# Fitting a nanobody to a transglutaminase-like protein

How can a binder cover hydrophobic side chains without stranding the polar groups between them? This site, on a transglutaminase-like superfamily protein from the Bacteroidota/Chlorobiota group, mixes both across helices and loops. All structures and outcomes here are computed rather than measured, so real binding may differ.

Target: MKVLPNFTIEAKGNISEEFLKRSILSFHQATSYIQNLVYGRNSNKDDLTTVLTDNRGTCSTKHAILNQLAIEHEMNDIKLMLGIFKMNAINTPITASTLSKNHLEYIPEAHTYLKHKDNYFDFTRRNSSPNNFLNDLLFETEIQASEINQGKIQIHKTFLVDWLNKNTDINYSLNDLWEIREQCIRDLSQ

Starting nanobody: QVQLQESGGGLVQAGGSLRLSCVASGRTLSDLNMVWFRQAPGKERKFVAAIQDGDGRYAESVKGRFTISRDNAKNTVHLQMNSLKPEDTAVYYCHSLDLVTFKDYWGKGTQVTVSS

The two are predicted to dock like this:
């Protein structure tokens, strides 16, 4: 079984202190706690402590707060990753109706996760697993926690432009495709 | 739902000892992360002690003077406080994180006052 390093959380920064206030004492306790939080947008994506104060986060903010916790403890080999995968009716069944109505087999979707020594970790939801996206992965890159907003969107849209150029039988503009993607995201929140 | 009840606080002279207890109900201790915090007047709550991986973990200000222990049969965590100083004066809180549900619970606190 491949696992992340399980370091003791010391008062080494703002993120560490917020975990300690909640009696979260080890990194594995932190990953389990974060994975169990309700999925949803926290109040300030630029202030990762709001994942804890709001008791919710997205794949981006959940993994960014864990990445920052690791960085505060000099565990720099726990990497924050952005992947683009084929989001389809098989790996993401709730999207089936929106994809079918819009005549799409899949939409390339951005997902944020952690990677350590070629092993993948996904703390988005209680039932999340890297197996949900790895077989359908098209692209991945390391990002910094500061890039989870505009940087992530830019990488995602750049990929979609190239994808539309390569898939000429798909007759959507980037803006139309993005709106279909947004509907899929709303479906996931139901 | 977890409930926590602290006891053992009081007034003691500097150099004295007190033993705090925190009884948990609703969950066995093996499923709880049990931590002692304290709050001096006008200050934020600060970490005091926890049991982590079977060992006691302590704030630097209390190392060598305080000892945390658990009694699984009574579902109770204790904090033995020796060589007390006036700066140890605070409300002491027991806090638990439920490792199954990830909900946290606070006790109501017990006052410790150390006179010089």

Numbering is sequential along each chain, not by an antibody scheme. Mutations are always in the binder, and each variant is compared with the working design, the best so far.

## L99F/F102N

Problem: Does L99F/F102N leave predicted affinity intact?

Solution: No, it actually increases. In CDR3, Leu99 only grazes the target's Gln29, whereas Phe99 packs on target Ile24 and Gln29 and makes a backbone hydrogen bond to Asn36. Asn102 trades Phe102's broader packing for a bond to the target's Tyr33 backbone, still touching that residue. Binder Val100 gains a backbone bond to target Arg126, while binder Asn33 loses its bond to Gln29. Either mutation could be responsible, and both carry forward.

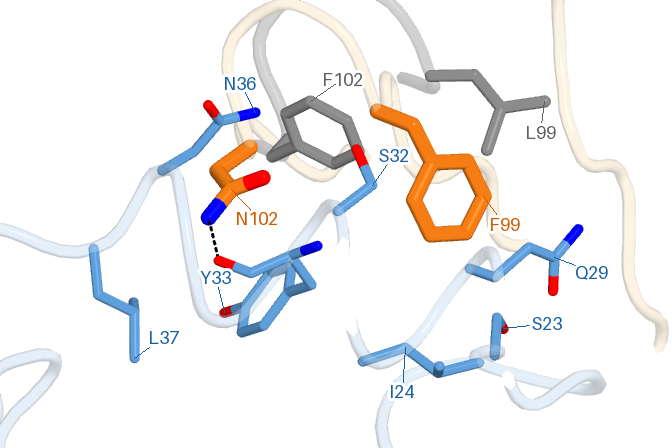
L99F/F102N near target Ile24, Gln29, Tyr33 and Asn36, with old side chains gray, new ones orange and target residues blue. The close-ups each come from a single predicted structure, whose polar contacts are dashed; the text counts only contacts that most of the models share.

## L97P/F99H

Problem: Does the L97P/F99H variant gain or lose predicted affinity?

Solution: It loses a great deal, and no reliable pose emerges. Leu97 and Phe99 normally share the target's Ile24 and cover its Tyr33 and Gln29. Proline may distort CDR3, or histidine may be too polar here.

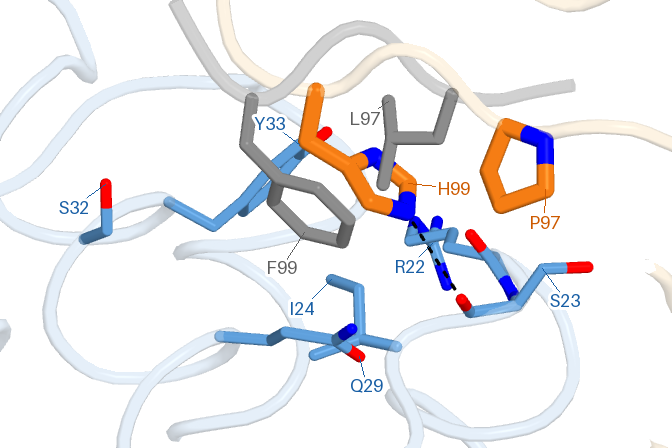
L97P/F99H near target Ile24, Gln29 and Tyr33.

## N33L

Problem: With N33L, would you expect a stronger or weaker binder?

Solution: Much weaker, the model predicts, with no dependable pose. Asn33 in CDR1 hydrogen-bonds to the target's Ser23 backbone. Leucine cannot, and probably suits these polar surroundings poorly.

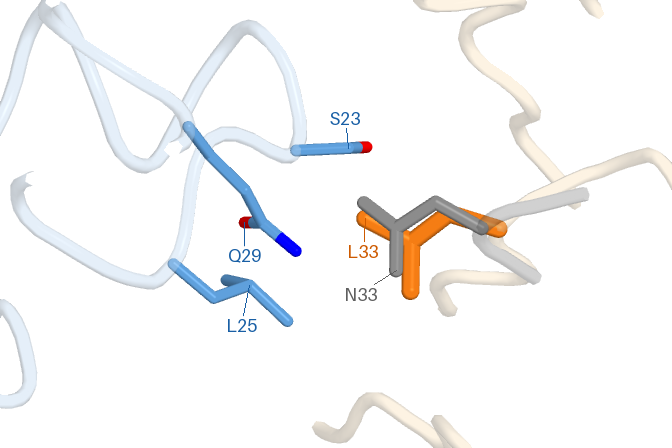
N33L near target Ser23, Leu25 and Gln29.

## N102S

Problem: Does N102S preserve computed affinity?

Solution: No, it drops sharply. Ser102 still touches the target's Tyr33, now joined by binder Phe99, but the bond to Tyr33's backbone disappears. Serine is probably too short to reach it.

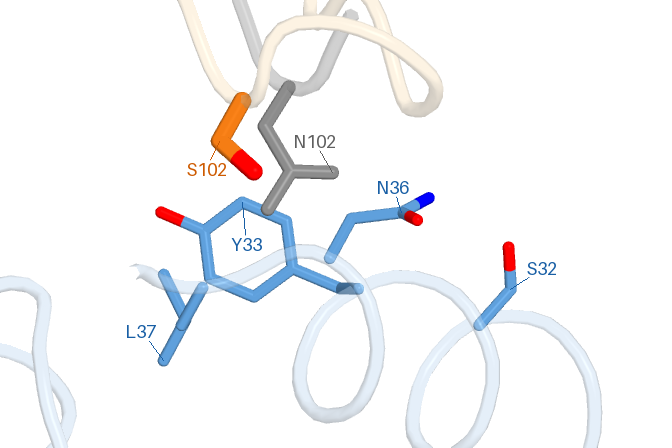
N102S near target Tyr33 and Asn36.

## M34I/V100T

Problem: Tell me whether M34I/V100T gains or loses modelled affinity.

Solution: It gains, and both mutations join the working design. Neither Met34 nor Ile34 in CDR1 steadily touches the target, and Thr100 keeps Val100's backbone bond to target Arg126. The contacts do not explain the gain.

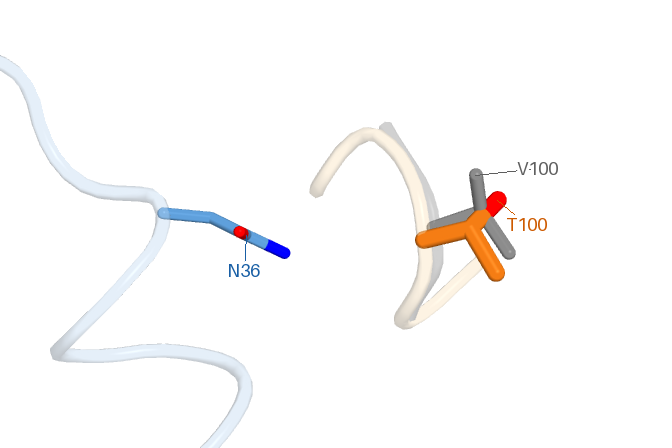
V100T near target Asn36.

## Q52N

Problem: If Q52N were made, would predicted binding be stronger or weaker?

Solution: Far weaker. Gln52 in CDR2 hydrogen-bonds to the target's Leu25 backbone, while Asn52 merely brushes target Gln29. One methylene shorter, the amide apparently falls short, and new packing of binder Arg57 on target Thr8 does not compensate.

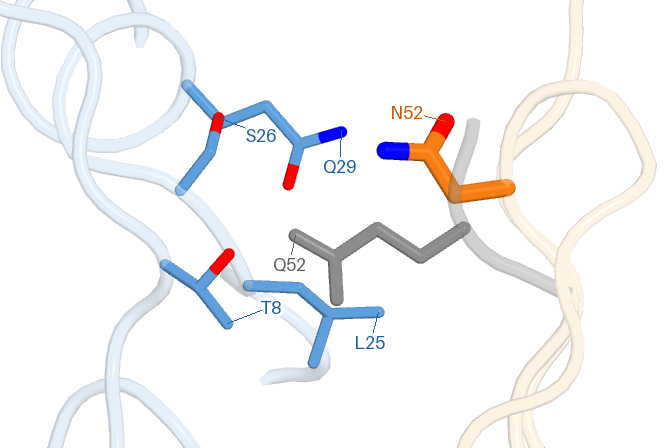
Q52N near target Thr8, Leu25 and Gln29.

## V35N/F99H

Problem: Does V35N/F99H leave expected affinity intact?

Solution: No, it falls steeply, and the model cannot place the binder confidently. Val35 in CDR1 normally packs on target Ser23, and Phe99 on target Ile24 and Gln29. Making both more polar may weaken that packing, though their effects cannot be separated.

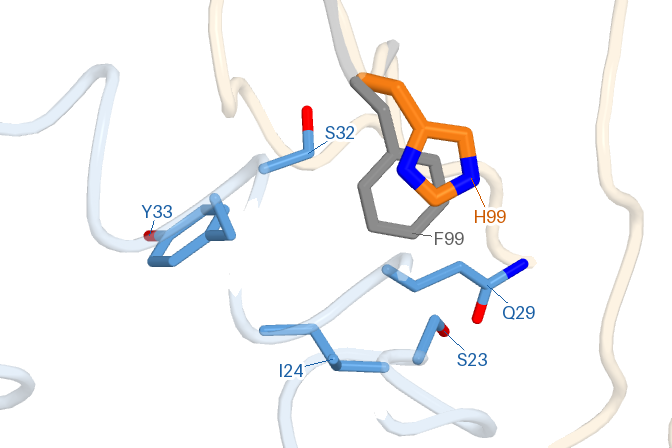
F99H laid onto the earlier design's pose, near target Ile24 and Gln29.

## Q52E/R57Q

Problem: Does the Q52E/R57Q variant gain or lose computed affinity?

Solution: It loses heavily. Glu52 bonds to target Gln29 instead of the Leu25 backbone. Gln57, also in CDR2, keeps Arg57's bond to the target's Ile9 backbone and touches Thr8, but loses the Leu25 bond and the Glu10 salt bridge. Removing hydrogen-bond donors and positive charge probably hurts beside this acidic residue.

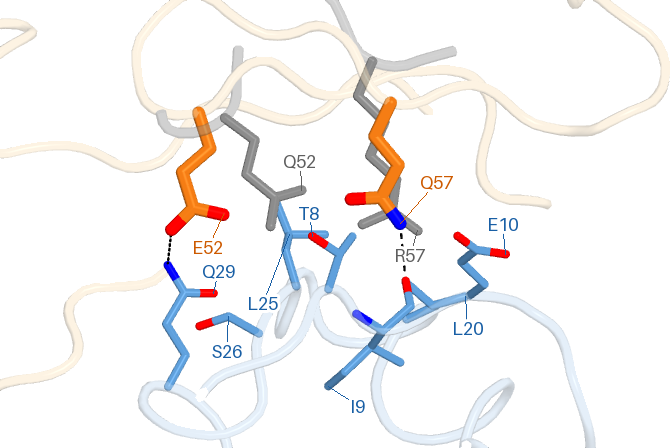
Q52E/R57Q near target Ile9, Glu10, Leu25 and Gln29.

## H95Q

Problem: Would you expect H95Q to give a stronger or weaker binder?

Solution: Weaker, by prediction. Gln95 in CDR3 keeps His95's hydrogen bond to target Ser23 but no longer packs on target Arg22. The flat ring seems to supply a surface that a flexible amide cannot.

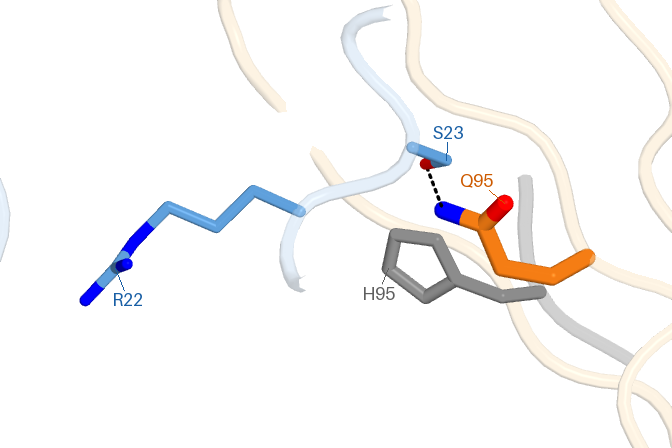
H95Q near target Arg22 and Ser23.

## A50D/N102Y

Problem: Does modelled affinity survive A50D/N102Y?

Solution: No, it drops greatly, and no trustworthy pose remains. Ala50 in CDR2 lies at the edge of target Leu25, an awkward neighbor for a charge. Tyrosine also removes the Asn102 amide that bonds to the target's Tyr33 backbone. Either could be costly.

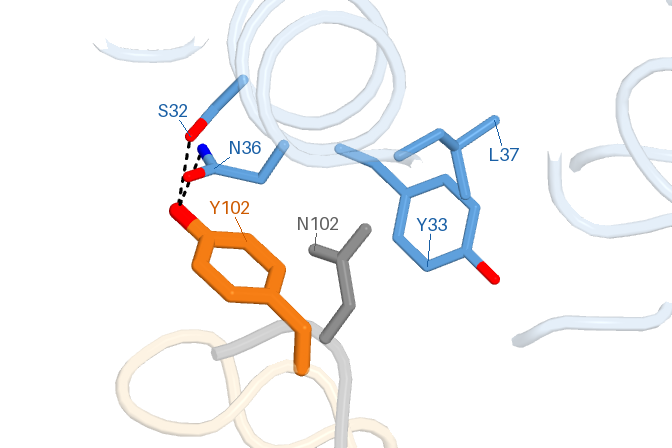
N102Y near target Ser32, Tyr33 and Asn36.

## N33S/N102F

Problem: Tell me whether N33S/N102F gains or loses predicted affinity.

Solution: It loses. Binder Asn33 by now only skims target Leu25 and Gln29, as does Ser33. Phe102 packs on target Ser32, Tyr33 and Asn36 but forfeits the backbone bond, and binder Gln52 and Phe99 lose their bonds to target Leu25 and Ser32. Added packing seems not to repay those losses.

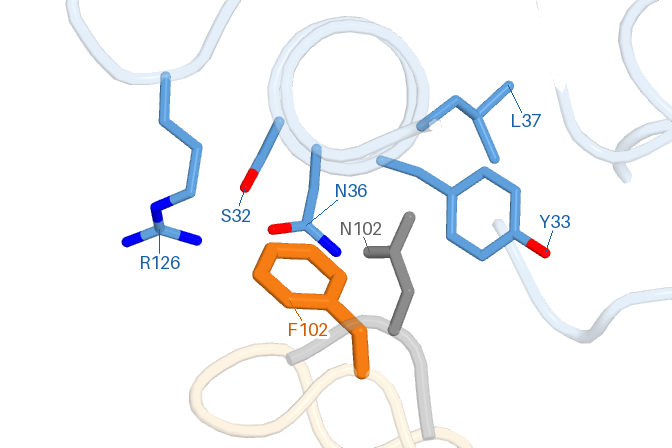
N102F near target Ser32, Tyr33 and Asn36.

## L97F/N102F

Problem: If L97F/N102F were made, would computed binding be stronger or weaker?

Solution: Much weaker. Phe97 keeps Leu97's contact with target Tyr33 but loses Ile24, while Phe102 leaves Tyr33 for target Ser32 and Asn36. Binder Gln52 again loses its bond to target Leu25. Two added rings may crowd CDR3 and shift the binder.

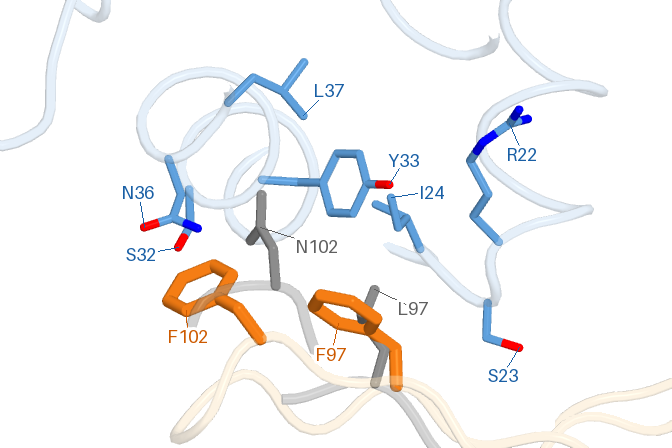
L97F/N102F near target Ile24, Ser32, Tyr33 and Asn36.

## Q52K/F99L

Problem: Does Q52K/F99L leave predicted affinity intact?

Solution: No, it falls a long way, with no convincing pose. Lysine replaces the amide that bonds to the target's Leu25 backbone, and leucine replaces the ring covering target Ile24 and Gln29. Two anchors are plausibly weakened at once.

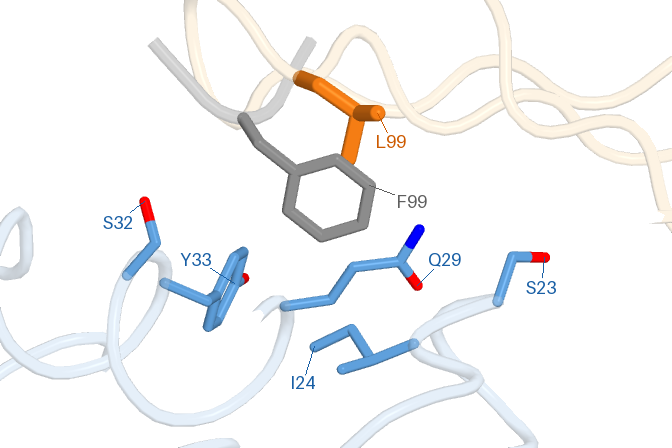
F99L near target Ile24 and Gln29.

## L97V

Problem: Does the L97V variant gain or lose expected affinity?

Solution: It gains, and enters the working design. Val97 gives up Leu97's contact with target Ile24 but stays on Tyr33, where binder Phe99 now packs too. The smaller side chain probably lets the neighboring ring settle in.

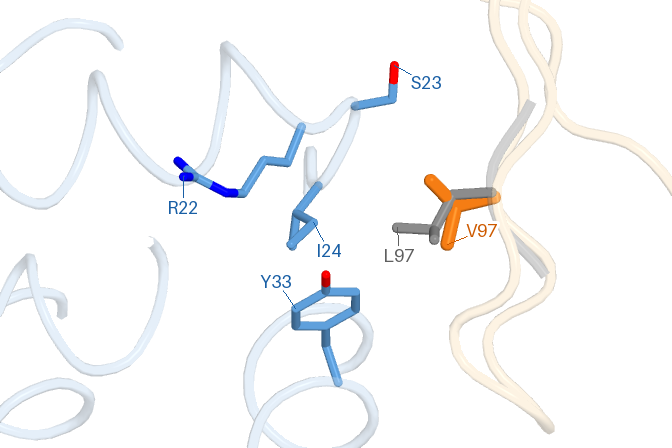
L97V near target Ile24 and Tyr33.

## V97L/N102Y

Problem: With V97L/N102Y, would you expect a stronger or weaker binder?

Solution: Weaker, in the model. Leu97 regains target Ile24, and Tyr102 packs broadly, bonding to target Ser32 instead of the Tyr33 backbone. However, binder Phe99 loses target Tyr33 and its bond to Asn36, and binder Thr100 releases target Arg126. The extra bulk may unseat the loop.

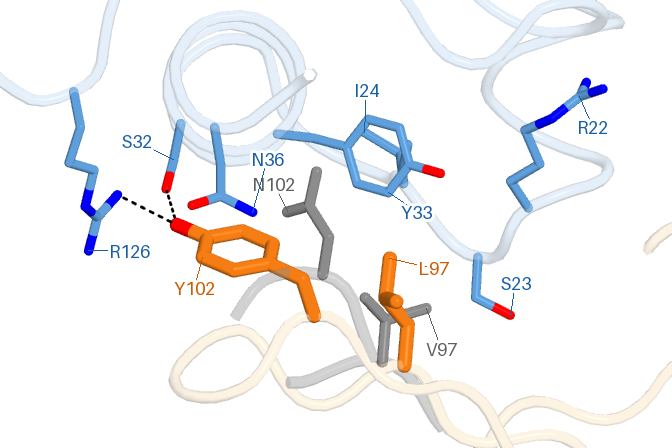
V97L/N102Y near target Ile24, Ser32, Tyr33 and Arg126.

## Q52E/H95W

Problem: Does Q52E/H95W preserve computed affinity?

Solution: No, it plunges, leaving the pose uncertain. Charged glutamate cannot donate a hydrogen bond as Gln52 can at the target's Leu25 backbone, and tryptophan may be too large for His95's place against target Arg22 and Ser23.

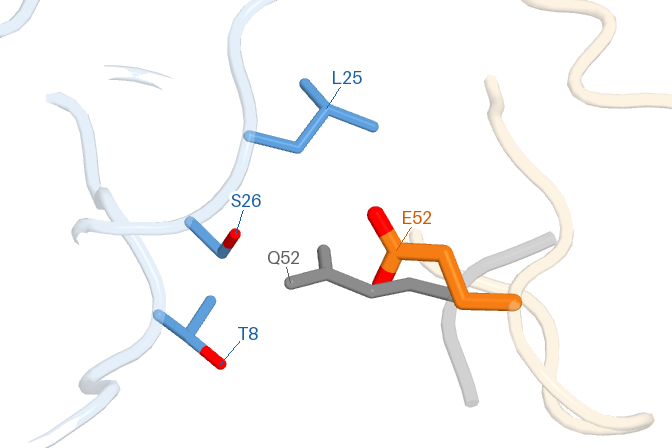
Q52E laid onto the earlier design's pose, near target Leu25.

## R57D

Problem: Tell me whether R57D gains or loses predicted affinity.

Solution: It loses a great deal. Arg57 bonds to the target's Ile9 backbone and pairs with its Glu10. Asp57 hardly reaches target Thr8 and probably repels Glu10. Despite some new contacts elsewhere, binder Gln52 loses its bond to target Leu25, and binder His95 leaves target Arg22.

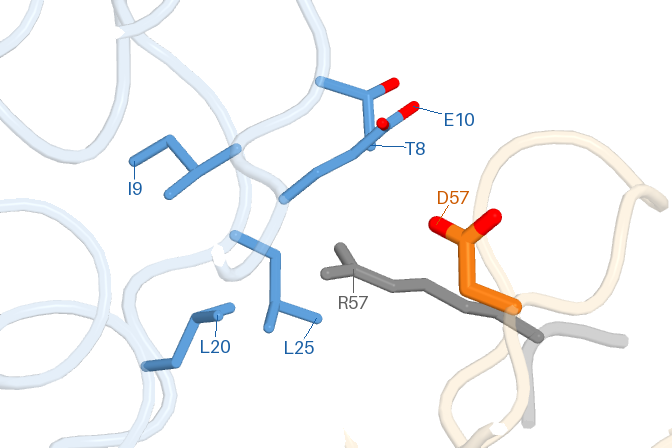
R57D near target Thr8, Ile9 and Glu10.

## What does this target want?

The best design carries M34I/L97V/L99F/V100T/F102N. It is predicted to bind far better than the start, with a confidently modelled interface.

Final nanobody: QVQLQESGGGLVQAGGSLRLSCVASGRTLSDLNIVWFRQAPGKERKFVAAIQDGDGRYAESVKGRFTISRDNAKNTVHLQMNSLKPEDTAVYYCHSVDFTTNKDYWGKGTQVTVSS

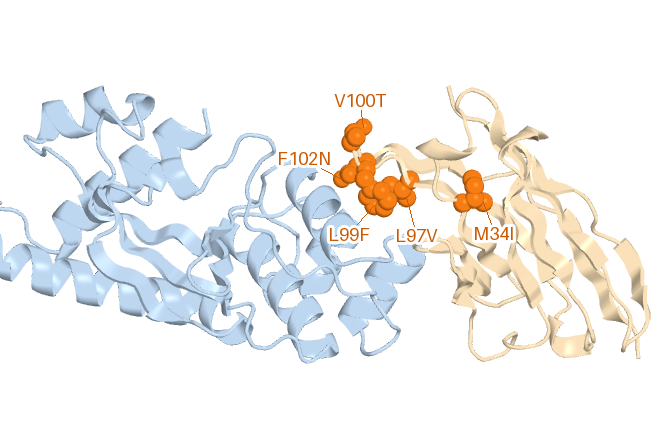
The final complex, with target pale blue, binder pale orange and side chains that differ from the start as orange spheres.

The predictions favor polar side chains long enough to reach the target's backbone: binder Gln52 to Leu25, Asn102 to Tyr33, and Arg57 to Ile9, with its positive charge meeting Glu10. Binder His95 offers both a hydrogen bond to target Ser23 and a ring against Arg22.

For packing, they favor a compact Val97 beside an aromatic Phe99, together covering target Ile24, Gln29 and Tyr33, although position 99 is never tested alone. Binder Val35 rests on target Ser23, framework Phe37 and Glu44 meet target Lys21, and the binder's Thr100 backbone bonds to target Arg126.

The predictions argue against shortening the amides at binder positions 52 and 102, or placing an acid at 57, leucine at 33 or glutamine at 95. Extra bulk at 97 also fares poorly, as do rings at 102, though those are tested only alongside other mutations.